# Designing a minibinder for a Leptospira DinB family protein

The target is a DinB family protein from Leptospira: MEKSFPMKDFFLRNHAYHLWATNLLFQSIDKLPKDDDKKDIGLFFKSIHGTLNHLLVVEKVWFSRVTGKVYVPNSLGEELEINQSKLREELLLNMEKWKDWIQSFDDTQWQNVFRYKTMRGFEAELLYCDVLHHNMNHRTHHRGQITAAITQLGGPSPEIDYVYYLQSLGKSYVESN

The binder starts as: RRRRREEAREAFRALLESMSREEAEALLRAVREEINEAASSPDADSEAGKEAIDILLDMMAVIADHLGIDFDDI

Predicted structure:
């Protein structure tokens, strides 16, 4: 019998990777001198802290859309939390909400059209799977900016390539075929 | 009617052109606050509530476009 890999399980594994990588990123940021995470070092969102705030803003915008709610930030760079520990708590809480949403999603509907309005009010459409793919890709994009910033600030950059996450799962992950 | 909506939008843009940048930014903040308050209201899911939020979202988009803010349209 040929095994299938449900798209939900693929997204849940990817989500677990992002959580793993995020926690390792926080540990590396903790090794920086106090307040270096807020130092403007020329990132698009200025600092590590600003980039983490941007991640939270974008994650909340998409989560409001997929749950039929409305959330409008002041800008894509809005500082939702000045306090580093509270920002991290909110990021992790948001990731838990996304995990629960993925887990509850009807697995037959990943290729269904999702309709929403952009922040400028234009009608737009994506497939549900592409909403998830975008969010996960967006996390990787900005995490890459943060790891570069950690290196420029003299800290040890974390080893968070996806392959390292998969290796941490051990042999059982491939042997289930 | 389509013509009335387009005329109202054009009139609003003209009003924005008469404002200082500071005045338009304050209006944008006020509109955003109204959207989030309306979205938190018990009436948010009613027909009237949804229409009010939609109008406010349109206003926000026009102001943001006028100010040149946030061209990453997600």
């Amino acid at each position: 019998m040929e095994k299938s890999f449900p798209m939900k399980d693929f997204f849940l594994r990817n989500h677990a990777y992002h959580l793993w990588a995020t926690n390792l990123l926080f540990q590396s940021i903790d090794k920086l001198p106090k307040d270096d995470d807020k130092k403007d070092i020329g990132l698009f969102f200025k600092s590590i802290h600003g980039t983490l705030n941007h991640l939270l803003v974008v994650e909340k915008v998409w989560f409001s859309r997929v749950t039929g709610k409305v959330y409008v930030p002041n800008s894509l760079g809005e500082e939702l939390e000045i306090n580093q520990s509270k920002l991290r708590e909110e990021l992790l809480l948001n990731m838990e909400k996304w995990k629960d949403w993925i887990q509850s999603f009807d697995d037959t509907q990943w290729q269904n059209v999702f309709r929403y309005k952009t922040m400028r009010g234009f009608e737009a459409e994506l497939l549900y799977c592409d909403v998830l793919h975008h969010n996960m890709n967006h996390r990787t994009h900005h995490r890459g900016q943060i790891t570069a910033a950690i290196t420029q600030l003299g800290g040890p950059s974390p080893e968070i390539d996806y392959v390292y996450y998969l290796q941490s799962l051990g042999k059982s992950y491939v042997e289930s075929n | 009617r389509r013509r009335r909506r387009e005329e109202a939008r054009e009139a609003f843009r003209a009003l924005l052109e008469s404002m200082s940048r500071e005045e338009a930014e304050a209006l944008l903040r006020a509109v955003r606050e109204e959207i989030n308050e309306a979205a938190s209201s018990p009436d948010a899911d009613s027909e009237a509530g949804k229409e009010a939020i939609d109008i406010l979202l349109d206003m926000m988009a026009v102001i943001a476009d006028h100010l040149g803010i946030d061209f990453d349209d997600i």

All structures and outcomes here are computed predictions, with no experiment to confirm them.

## Design 1

The starting binder has no reliable placement on the target, so its contacts are unknown. What happens to engagement when it changes A to S at position 39, M to P at 60 and D to A at 73?

Predicted engagement weakens, so the start remains the parent sequence, the base for further substitutions. The placement is still uncertain, though proline may disrupt the binder's third helix.

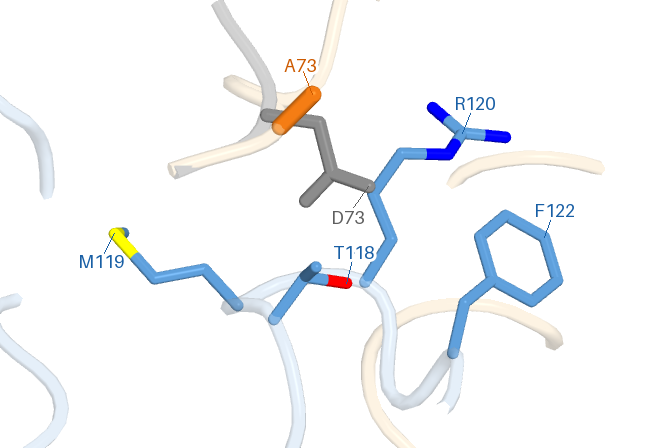
D to A at position 73 (old side chain gray, new orange), with target T118, M119, R120 and F122 in blue. The close-ups each come from a single predicted structure, whose polar contacts are dashed; only those that persist from model to model count as bonds in the text.

## Design 2

Does the binder become less sticky with L to R at position 28, N to H at 36 and I to L at 74?

No, it is predicted to be far stickier, and becomes the parent sequence. On helix 2, R28 and H36 hydrogen-bond to the target backbone at N74 and V72. The terminal L74 nestles against target V58, V61, W62, L76 and M119, while its backbone bonds to target R65 and M119. Both regions plausibly anchor the binder, but no substitution can be credited alone.

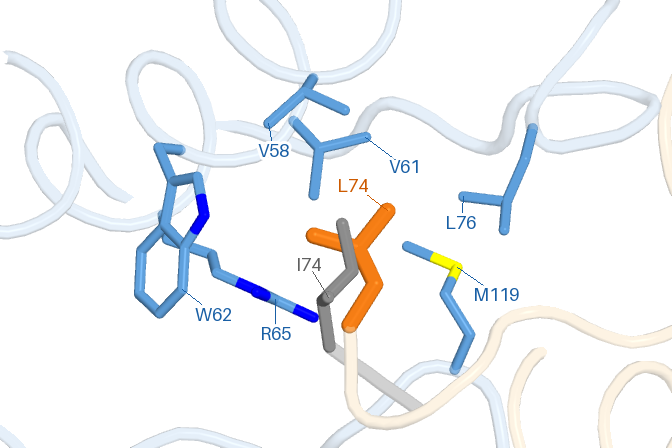
I to L at position 74, with target V58, V61, W62, R65, L76 and M119.

## Design 3

Binder A39 rests on target V70, while M60 grazes target V72 and D72 grazes target L76 and R120. Do A to S at position 39, M to N at 60 and D to R at 72 improve on the parent sequence?

Yes, modelled binding improves, and all three carry forward. S39 adds a hydrogen bond to the target's V70 backbone, R72 lies against target L76 and bonds through its backbone to target R120, and N60 stays peripheral. The added bonds may secure both helix and tail.

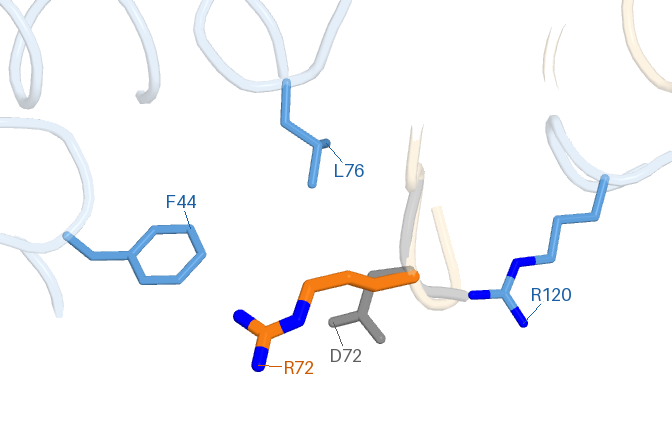
D to R at position 72, with target F44, L76 and R120.

## Design 4

Binder R28 bonds to target P73 and N74, S39 bonds to target V70, and F71 covers target P73, S75, L76 and M119. After R to D at position 28, S to R at 39 and F to L at 71, is binding more or less avid?

Far less avid, the prediction says. No dependable placement remains, perhaps because three attachment points change together.

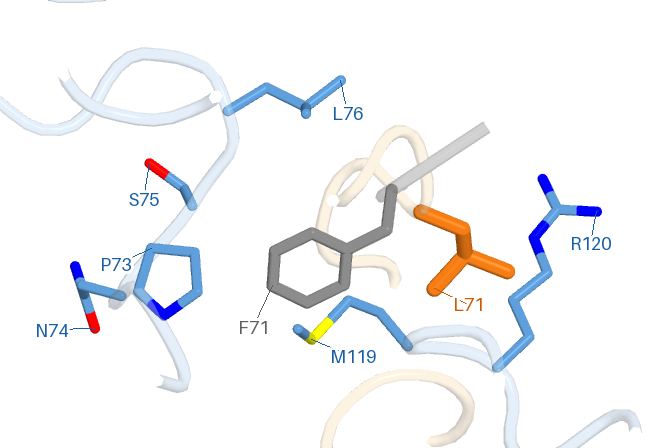
F to L at position 71, overlaid on the earlier pose, with target P73 to L76, M119 and R120.

## Design 5

Binder H36 contacts target Y71 and V72, D54 forms a salt bridge with target K117, and A61 meets target R120. Suppose we swap H to V at position 36, D to W at 54 and A to Y at 61. Is that an upgrade?

No, it is a large predicted downgrade. Y61 still meets target R120, but V36 has no lasting contact and W54 settles on target G121. Losing a hydrogen bond and a charge pair probably outweighs the new packing.

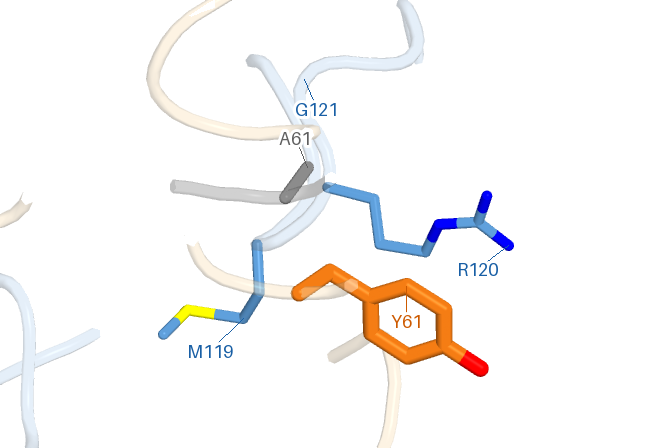
A to Y at position 61, with target M119, R120 and G121.

## Design 6

Binder R28, D54 and R72 touch target N74, K117 and L76, respectively. True or false: R to M at position 28, D to E at 54 and R to P at 72 strengthen binding?

False; computed binding weakens, and the binder shifts. E54 keeps the salt bridge, but M28 disengages and P72 retains only its backbone bond. Methionine's inability to donate arginine's hydrogen bonds may contribute.

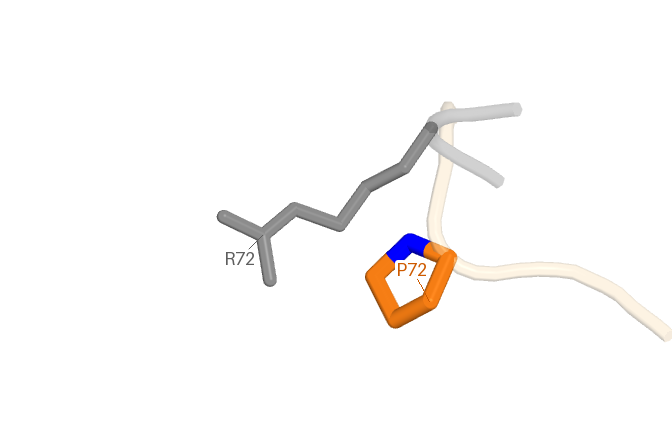
R to P at position 72, with the old binder overlaid on the new pose and no target residue near enough to draw.

## Design 7

Binder D54 pairs with target K117, R72 bonds to target R120, and D73 brushes target T118. How does engagement respond to D to S at position 54, R to Y at 72 and D to L at 73?

It is expected to weaken. Y72 lies against target F44 and L76, and L73 remains marginal. The salt bridge at 54 and the backbone bond at 72 both disappear, a plausible cause.

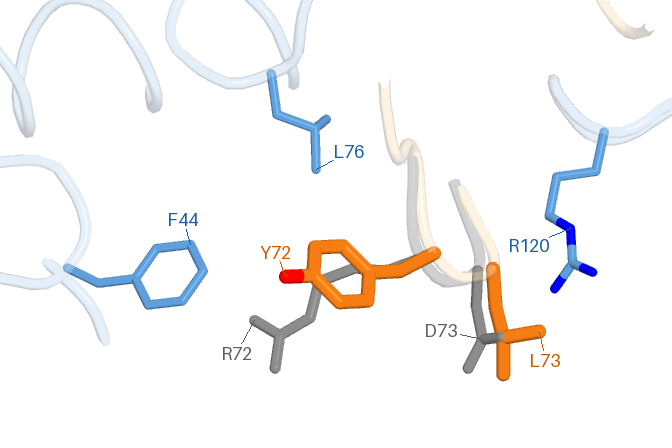
R to Y at position 72 and D to L at 73, with target F44, L76 and R120.

## Design 8

Binder I35 sits against target V70 and V72, while D54 and A61 meet target K117 and R120. Is the binder less sticky with I to M at position 35, D to W at 54 and A to V at 61?

Yes, predicted stickiness falls sharply. All three keep those neighbours, but W54 touches target K117 without balancing its charge. That may matter, although new salt bridges form elsewhere.

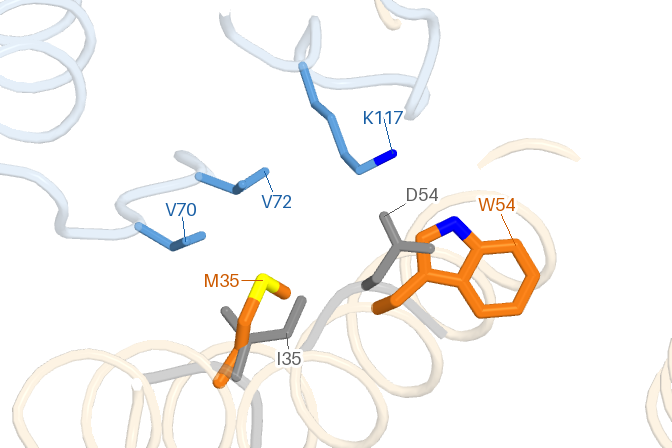
I to M at position 35 and D to W at 54, with target V70, V72 and K117.

## Design 9

Binder R28 and F71 both reach target P73, and L57 leans on target V70. Are R to K at position 28, L to T at 57 and F to L at 71 an improvement?

No, modelled binding takes a big step backward. K28 keeps only a bond to the target's N74 backbone, T57 loses contact, and L71 misses target P73 and L76. These smaller side chains seem to cover the loop less well.

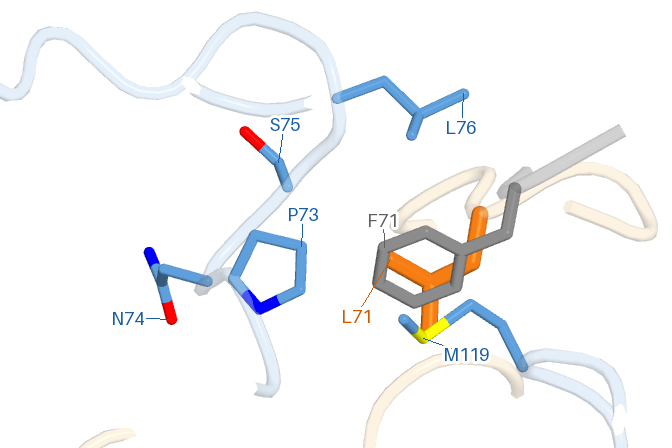
F to L at position 71, with target P73 to L76 and M119.

## Design 10

Binder R1, R2 and A44 make no consistent target contact. After R to G at position 1, R to K at 2 and A to G at 44, does it bind more or less avidly?

More avidly, by prediction, making this the parent sequence. The new residues also stay off the interface. Elsewhere, I53 gains target V70 and L57 gains target K117, but the contacts do not explain how these substitutions help.

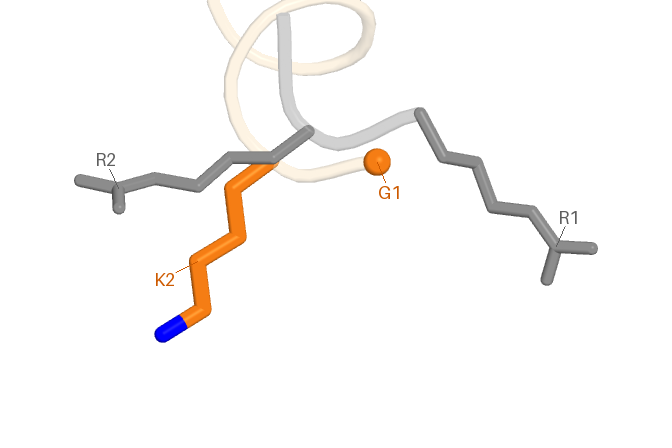
R to G at position 1 and R to K at 2, with no target residue near enough to draw.

## Design 11

In the binder's loops, D45 skims target K69, I69 touches target S75, and D70 pairs with target R120. Would D to R at position 45, I to L at 69 and D to R at 70 be an upgrade?

No, computed binding drops steeply. R45 and L69 make only glancing contacts, and R70 loses the salt bridge. A positive charge probably suits target R120 poorly.

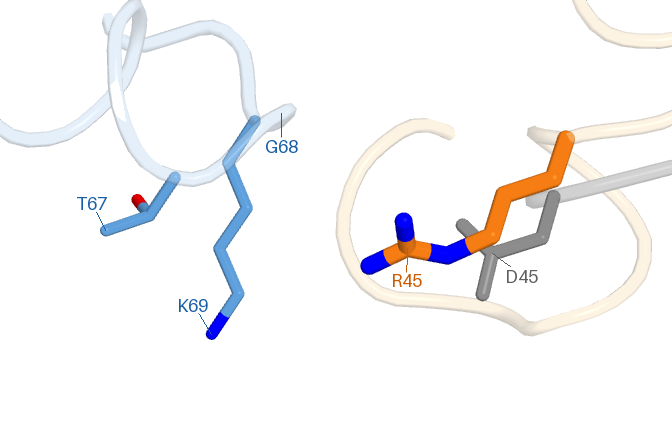
D to R at position 45, with target T67, G68 and K69.

## Design 12

Binder D58 pairs with target K117, I69 meets target S75, and R72 contacts target F44, L76 and R120. Is it true that D to Q at position 58, I to H at 69 and R to Y at 72 strengthen binding?

No, predicted binding is much weaker. Neutral Q58 loses the salt bridge, H69 merely brushes target N74, and Y72 keeps only target L76. Lost polar contacts likely contribute.

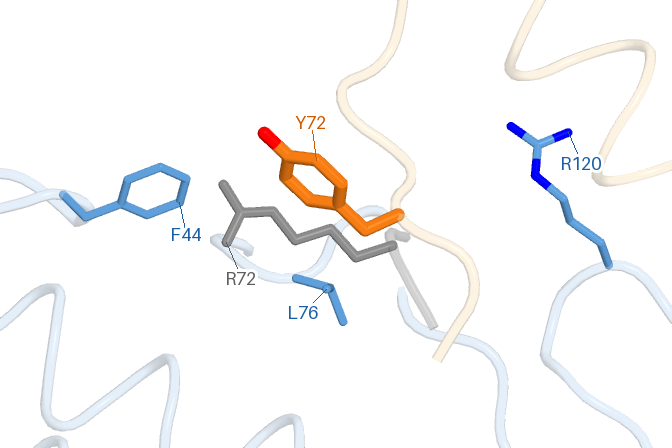
R to Y at position 72, with target F44, L76 and R120.

## Design 13

Binder A61 touches target R120, D73 grazes target T118, and L74 occupies the hydrophobic patch around target W62. What follows from A to Q at position 61, D to L at 73 and L to A at 74?

Far weaker engagement is expected. Q61 preserves its contact, but L73 and A74 have no stable partners. Alanine is probably too small to anchor the tail.

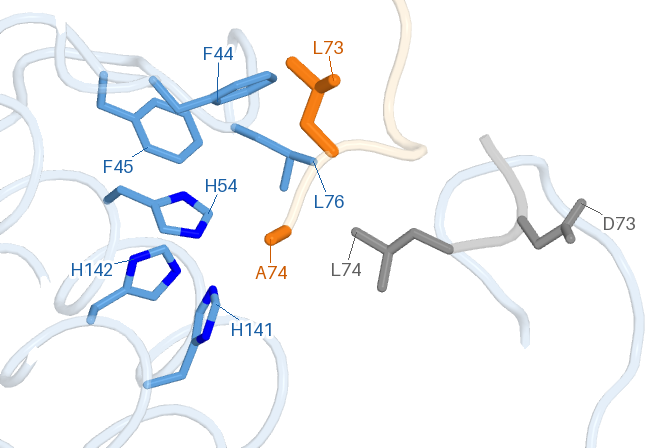
L to A at position 74 and D to L at 73, with the old binder overlaid on the new pose, beside target F44, F45, H54, L76, H141 and H142.

## Design 14

Binder R32 contacts target V72 and N74, D58 pairs with target K117, and R72 bonds to target R120. Do R to Y at position 32, D to Y at 58 and R to K at 72 reduce stickiness?

Yes, greatly, according to the prediction. Y32 keeps target V72 but loses target N74, Y58 disengages, and K72 retains its packing without the backbone bond. As in design 12, weaker attachment to target K117 and R120 may be responsible.

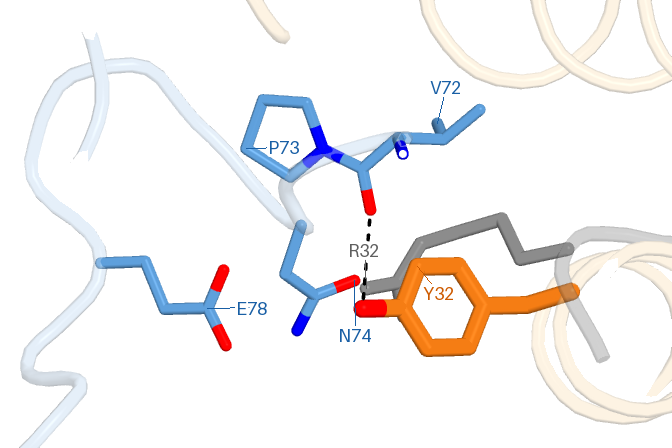
R to Y at position 32, with target V72, P73, N74 and E78.

## Design 15

Binder R32 bonds to the target's V72 backbone, L57 spans target V70 and K117, and N60 skims target V72 and M119. Do R to N at position 32, L to F at 57 and N to L at 60 improve on the parent sequence?

No, predicted binding is far worse, with no trustworthy placement to explain why. Asparagine may be too short, or phenylalanine too bulky.

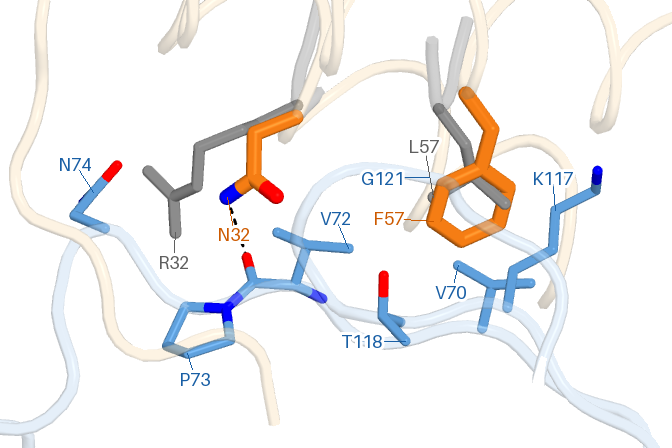
L to F at position 57 and R to N at 32, with target V70, V72 to N74, K117, T118 and G121.

## What the predictions favor

Design 10 is the best overall, with a confidently modelled interface and far better predicted binding than the start: GKRRREEAREAFRALLESMSREEAEALRRAVREEIHEASSSPDGDSEAGKEAIDILLDMNAVIADHLGIDFRDL

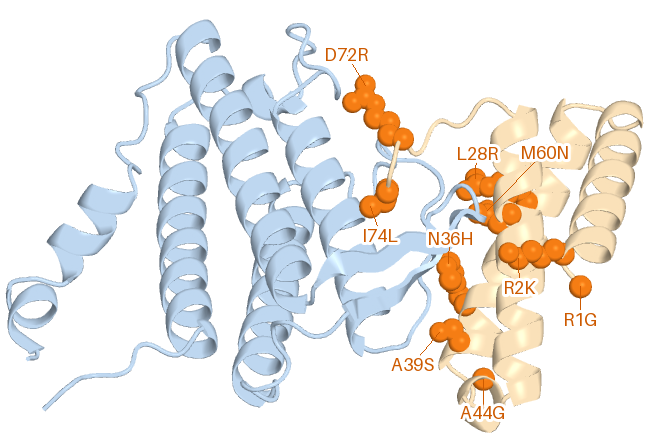
The final complex, with the target pale blue, the binder pale orange and side chains that differ from the start as orange spheres.

Along the target's V70 to N74 loop, the predictions favor hydrogen-bond donors that reach exposed backbone: binder R28, R32, H36 and S39, supported by hydrophobic I35, I53 and L57. They favor acidic binder residues at 54 and 58 opposite target K117, and at 70 opposite target R120. In the binder's tail, they favor I69, aromatic F71, R72 with its packing and backbone bond, and L74 against target V61, W62, L76 and M119.

They disfavor shrinking the hydrophobic anchors, removing the acidic charges or replacing the loop-facing donors. Because every substitution comes with others, each preference for a single position remains an inference.